Mutating a nanobody against a Tenacibaculum PrcB C-terminal domain

The starting design is a 116-residue nanobody that sits against its target using the end of CDR2 and the neighboring framework. The target is a PrcB C-terminal domain-containing protein from Tenacibaculum, and the sequence here may be just one domain of it. Every structure and outcome below is a computer model's estimate, and none comes from an experiment.

Target: MSQSSQINFIDLYQGSLHGAGEEGLAEGTLVIKSATDWESFLNKINSVNNISGQFNSIIDFSKNYVIVAVDSVRSTSGFSIKLTKAQDEKDKLIINVTNKGPKPTDMVAMALMQPIDIIVINKTNKKIIFVTK

Starting nanobody: QVQLQESGGGLVQPGGSLRLSCAASGDISGLLEVGWYRQSPGKQRELVATIFDSGEALHVYSVKGRFTISRENAKNAWYLQMNSLKPEDTGVYYCHALFEGDRESWGQGTQVTVSS

Predicted structure:
């Protein structure tokens, strides 16, 4: 049975965590493949502020995975992190992780925040590879 | 009409500090925000920091951690605390107030010079 079908990205949530790192999320990427792991992740992001109330957190893991990118804790507003599809090949999916920060001329708030991006993809046997941009 | 008067500029060495003050006279009903702009030699006037009537403040990223805008409670006065000053901070600093209905007021400016 072929695993070459196109992988669709569905944006779930892009924003920032405001607990100054108290949510306990390390900088990096996650591939969440089960409801159990998803509930554990949700408990972390909701541990300081209600984050999952901003999106539909009901995910069918028989058909989907969740991909998460987490930035470091930043000292100002104006940072973001974004997951985008770079290449969708027969046996691998390459995902770009793009960090953006303020230009010297941007107006920013002096606040601690941790950028995060959450997407949903089709369940797949493809090797998932992250490339930082 | 609201009139703005700046003070606190001067000559300092790199790494030094200055505190700019802006005082408003008149009725500030409808005030939305007060900001500090600077005009460096050969450049256009640029926003450095602003504080909304709510107390929320924004700063241009290039001054992050060095400049702080604030408002004096119970007075119509605003400040720009400038620490760790660099030669590129040299310029004329202007206080600006924005009101409902697109009314605005500017001060006459105060010179800040950072030179070794």

Residues are numbered sequentially along each chain, without an antibody numbering scheme. The site is mainly a target loop, Pro102 to Asp106, that runs into a short strand of Met107, Val108 and Ala109. In the nanobody's CDR2, Leu58 rests on that strand, and His59 makes a backbone hydrogen bond with the target's Val108.

From the framework, Leu47 lies against the target's Met107, Val60 against Thr105 and Met107, and Lys64 against Thr76 and Met110. Tyr61 covers the target's Pro102, Lys103, Pro104 and Val108, and forms backbone hydrogen bonds with Pro104 and Asp106. Ser62 also meets Pro104, through packing and a backbone bond.

All mutations are in the nanobody. Each mutant is made from and compared with the current lead, which at first is the starting design.

What does L58Y do in CDR2? It is predicted to diminish binding sharply. Leu58 lies on the target's Met107, Val108 and Ala109, all nonpolar, whereas the tyrosine mutant cannot be placed reliably on the target. A rigid ring with a hydroxyl may fit this patch less well than leucine does.

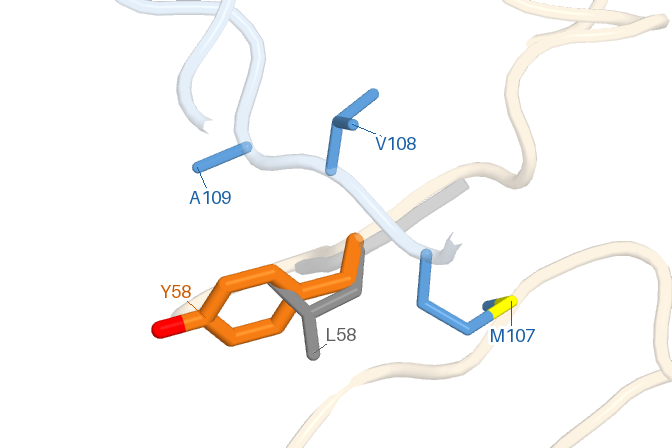
L58Y overlaid on the earlier pose beside the target's Met107, Val108 and Ala109, with the old side chain gray, the new one orange and target residues blue. These views use one predicted model apiece and draw its polar contacts as dashes; only those that persist from model to model count as bonds in the text.

How do L58F and H59Y fare together? The pair is predicted to diminish binding greatly. Leu58's packing and His59's backbone bond to the target's Val108 give way to an uncertain placement. Phenylalanine lacks tyrosine's hydroxyl, so ring shape could be the trouble at 58, but the second mutation prevents a firm conclusion.

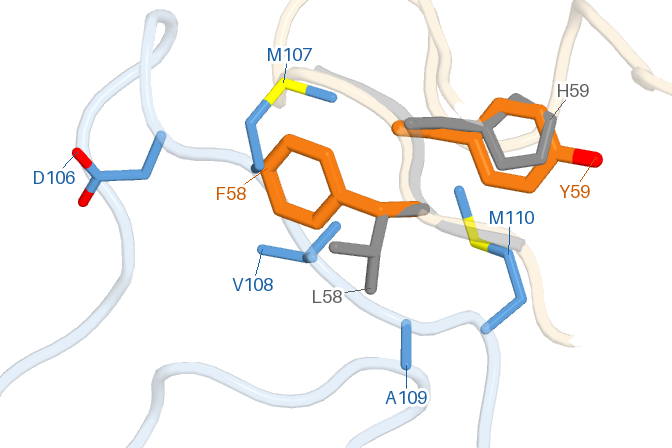
L58F and H59Y overlaid on the earlier pose, with target residues Asp106 to Met110.

What if L58F is paired with A57T? This mutant, too, is predicted to diminish binding by a wide margin. In the current lead, Ala57 only grazes the target's Val108 and Ala109, next to the closer packing of Leu58. With both replaced, no dependable binding arrangement emerges, and either mutation could be responsible.

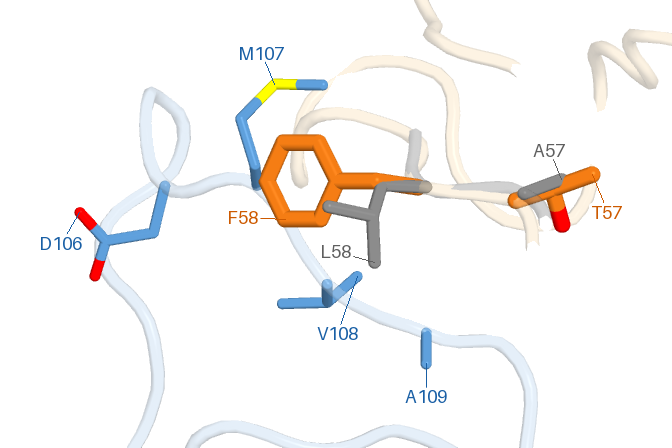
L58F and A57T overlaid on the earlier pose, with target residues Asp106 to Ala109.

What about A57T alone? It is predicted to diminish binding severely. Once threonine replaces the lightly touching alanine, the nanobody has no convincing position on the target, so the previous result need not be due to Phe58. Threonine adds a branch and a hydroxyl that might disturb CDR2, although alanine's faint contacts do not explain so large a loss.

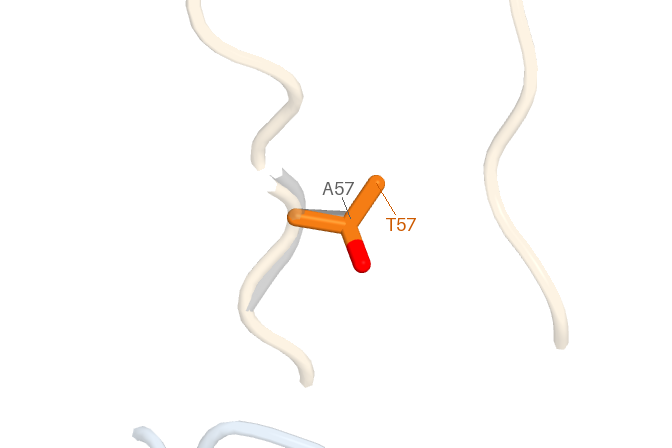
A57T overlaid on the earlier pose, with no target residue near enough to draw.

How does L58E compare? A steep drop is expected: glutamate is predicted to diminish binding. Leucine's packing on the target's Met107, Val108 and Ala109 is replaced by no trustworthy interface. Burying a carboxylate costs it its surrounding water, and these nonpolar side chains probably offer little in return.

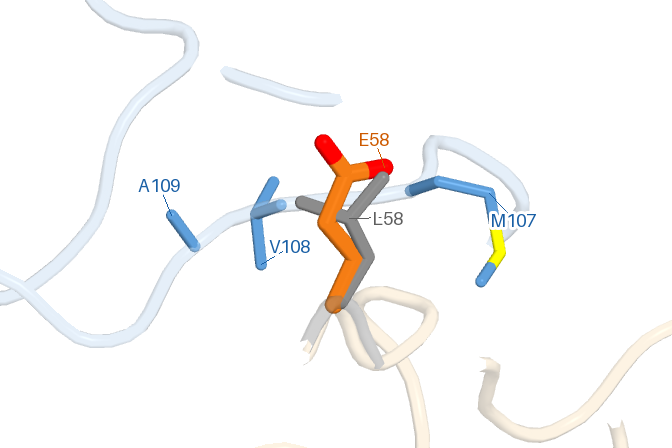
L58E overlaid on the earlier pose, with the target's Met107, Val108 and Ala109.

And the opposite charge, L58R? Arginine is also predicted to diminish binding heavily, again leaving the placement unresolved where leucine had rested on the strand. Since both charges and an aromatic ring do poorly, the patch seems to select for a nonpolar side chain of a particular shape.

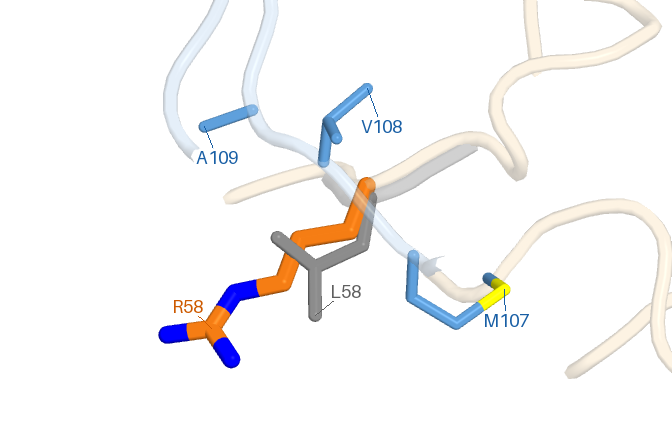
L58R overlaid on the earlier pose, with the target's Met107, Val108 and Ala109.

What happens with A57V? It is predicted to diminish binding, clearly but less drastically than A57T. Alanine's light touch on the target's Val108 and Ala109 again yields to an unreliable placement. Valine resembles threonine with a methyl in place of the hydroxyl, so polarity may account for part of threonine's penalty, though not all of it in this background.

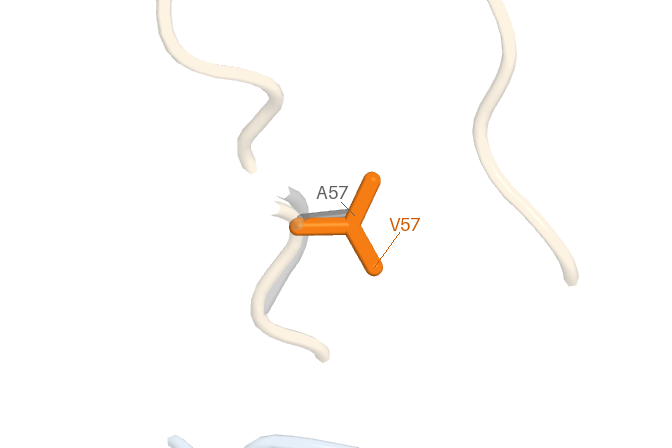
A57V overlaid on the earlier pose, with no target residue near enough to draw.

What is the effect of F52L, earlier in CDR2? It is predicted to boost binding, and this mutant becomes the current lead. Neither phenylalanine nor leucine keeps a consistent contact with the target, so the contacts do not explain the gain. The smaller side chain may influence how CDR2 settles.

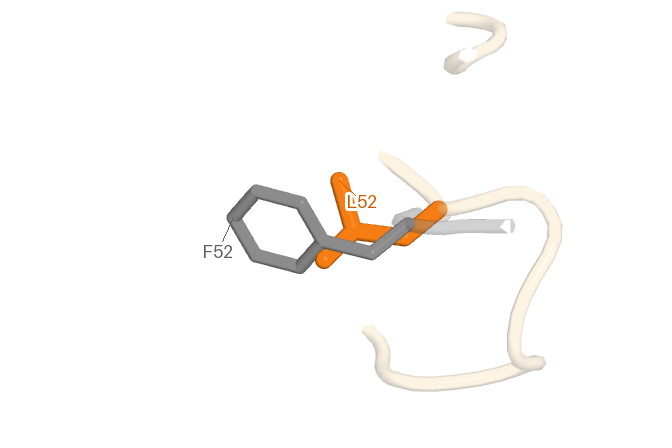
F52L, with no target residue near enough to draw.

With Leu52 in place, what does H59L do? Predicted binding stays about the same, and the mutation is not kept. Leu59 preserves the backbone bond to the target's Val108 and adds packing on Met110, while the nanobody's Leu58 loses touch with Met107. The gain and loss may offset each other.

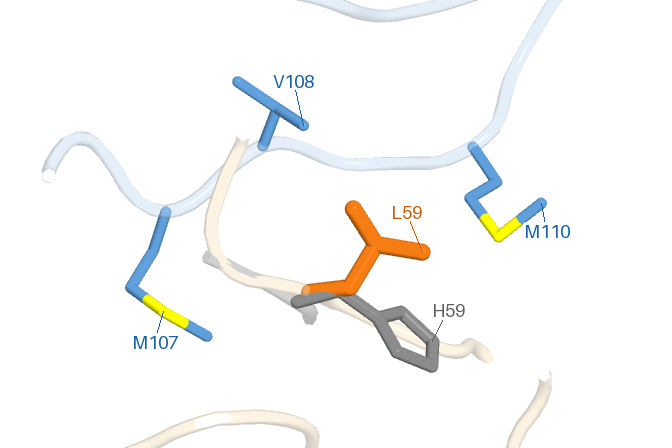
H59L with the target's Met107, Val108 and Met110.

How does L58P turn out? Proline is predicted to diminish binding dramatically. In the current lead, Leu58 lies against the target's Met107 and Ala109, but the mutant finds no reliable seat. Proline is nonpolar, yet it has less reach and restricts the backbone, which may distort the chain just before position 59 bonds to the target.

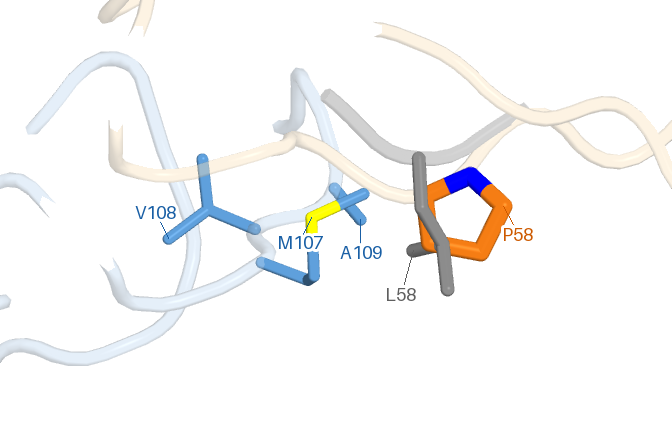
L58P overlaid on the earlier pose, with the target's Met107, Val108 and Ala109.

What comes of L58M with H59W? Together they are predicted to diminish binding markedly. Neither the packing at 58 nor the backbone bond from 59 to the target's Val108 can be traced with confidence. Methionine is usually a mild substitute for leucine and tryptophan is very bulky, but neither is tested alone, so the cause stays open.

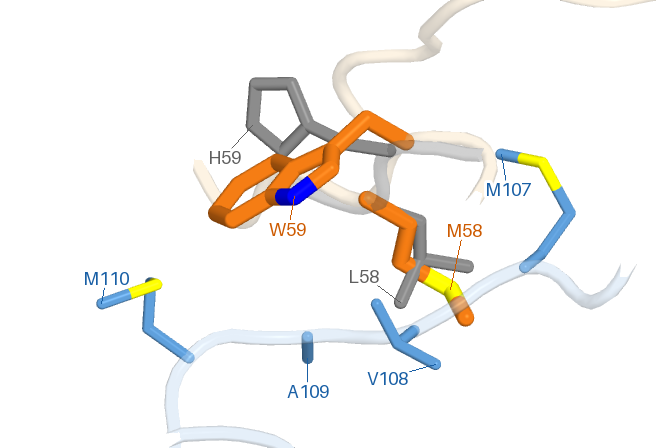
H59W and L58M with target residues Met107 to Met110.

Does D53N change anything? It leaves predicted binding essentially level and is not carried forward. The mutation removes a negative charge from CDR2 while keeping a similar shape. Neither residue has a lasting contact with the target, which fits the lack of effect.

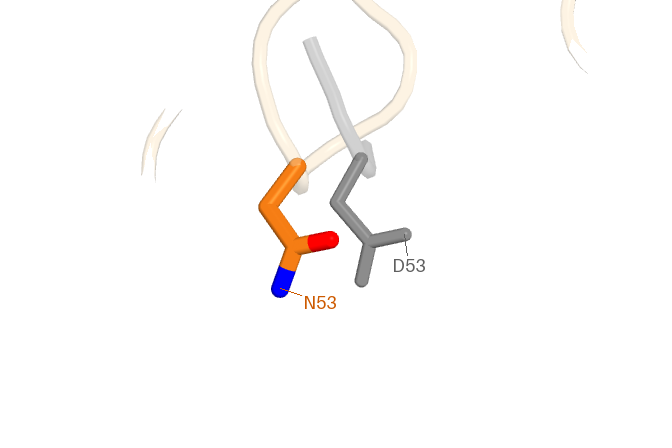
D53N, with no target residue near enough to draw.

What follows from T50S and A57L in CDR2? The combination is predicted to diminish binding. Ser50 gives up threonine's slight contact with the target's Met107, and Leu57 merely brushes Val108, Ala109 and Met110. The nanobody's Leu58 also comes away from Met107, and its Lys64 from Met110. Trading packing for glancing contacts may explain the decline, which cannot be assigned to either mutation.

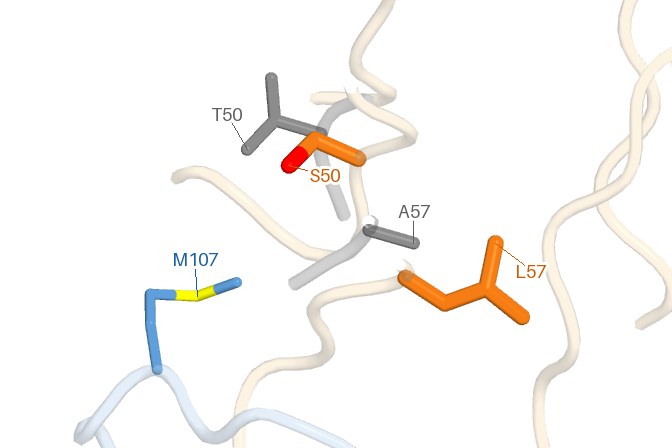
A57L and T50S with the target's Met107.

How do T50F and H59M perform? They are predicted to diminish binding. Phe50 presses on the target's Met107, which threonine hardly reached, and Met59 keeps the Val108 backbone bond while adding contact with Met110. These contacts do not account for the loss, and they show that extra packing need not improve a design.

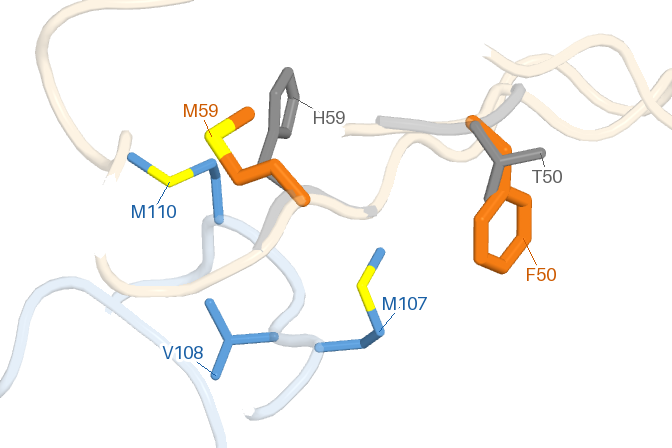
H59M and T50F with the target's Met107, Val108 and Met110.

What about H59V? Valine is predicted to boost binding, and it joins Leu52 in the current lead. It retains histidine's backbone bond to the target's Val108 and gains packing on Met110. Leucine reached Met110 too without a net benefit, so that contact is unlikely to be the whole reason. Valine's compact size and preference for an extended backbone may suit pairing with the target's strand.

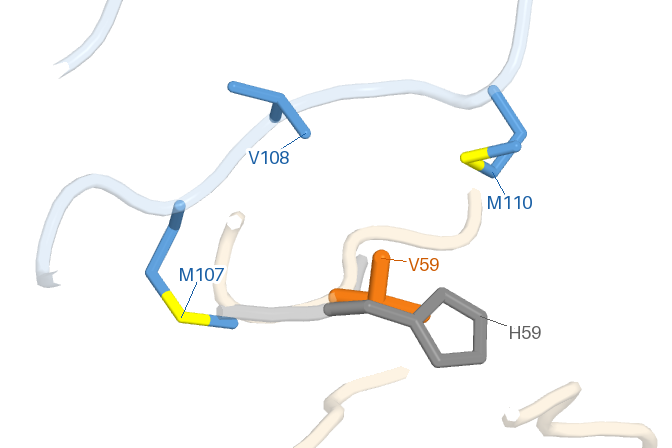
H59V with the target's Met107, Val108 and Met110.

What do E56M and A57V do in this background? The pair is predicted to boost binding, and both are kept. Met56 lightly touches the target's Ala109, where glutamate had no regular contact. Val57 replaces alanine's glancing contacts with packing on Met110 and a backbone hydrogen bond to it, apparently extending the pairing between the chains. The nanobody's Lys64 gains a hydrogen bond to the target's Ser75, while Leu58 loses contact with Met107.

A57V alone was unfavorable in the starting design. The difference may come from Met56, Leu52 or Val59, and neither new mutation can take sole credit.

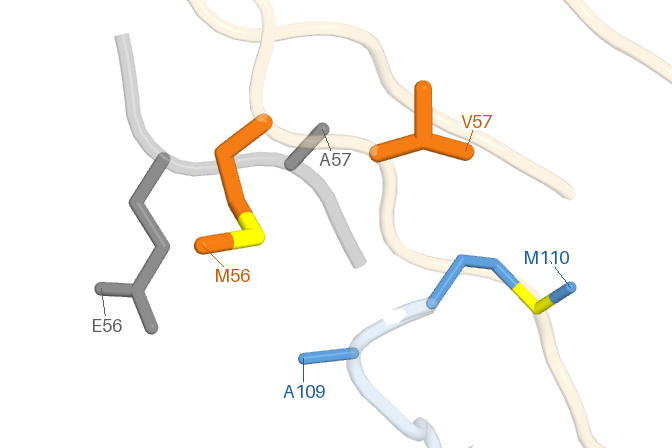
A57V and E56M with the target's Ala109 and Met110.

The best design overall carries F52L, E56M, A57V and H59V. Together these are predicted to boost binding greatly over the start, although the modelled interface is only moderately certain.

Final nanobody: QVQLQESGGGLVQPGGSLRLSCAASGDISGLLEVGWYRQSPGKQRELVATILDSGMVLVVYSVKGRFTISRENAKNAWYLQMNSLKPEDTGVYYCHALFEGDRESWGQGTQVTVSS

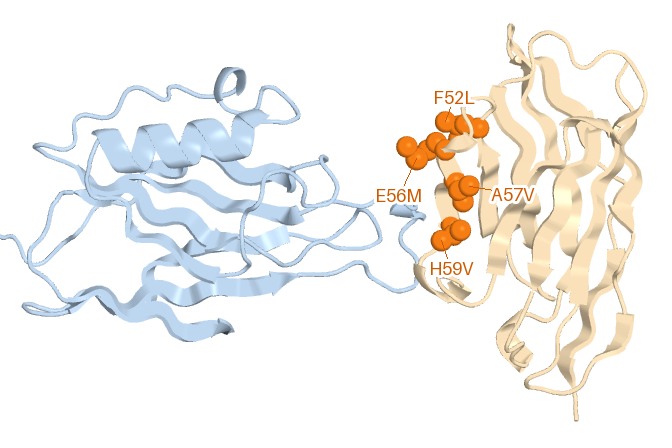
The whole final complex, with the target pale blue, the nanobody pale orange and side chains that differ from the start as orange spheres.

Against this target, the predictions favor a binder that runs alongside Pro102 to Met110, making backbone hydrogen bonds and covering the nonpolar side chains. Nanobody positions 57 and 59 bond to the target's Met110 and Val108, and position 58 packs on Val108 and Ala109. Leucine is favored at 58 and compact, nonpolar valine at 59. Valine at 57 is favored only in the company of Leu52, Met56 and Val59.

The framework carries the rest of the interface, with nonpolar Leu47 and Val60 on the target's Met107, aromatic Tyr61 and small Ser62 at the Pro104 loop, and long Lys64 reaching Ser75, Thr76 and Met110. These positions are never varied, so their ideal side chains remain unknown.

The predictions argue against charge, tyrosine or proline at 58, and against threonine at 57. Phenylalanine at 58, large aromatics at 59 and changes at 50 appear only in unfavorable pairs, so they call for caution without being individually ruled out.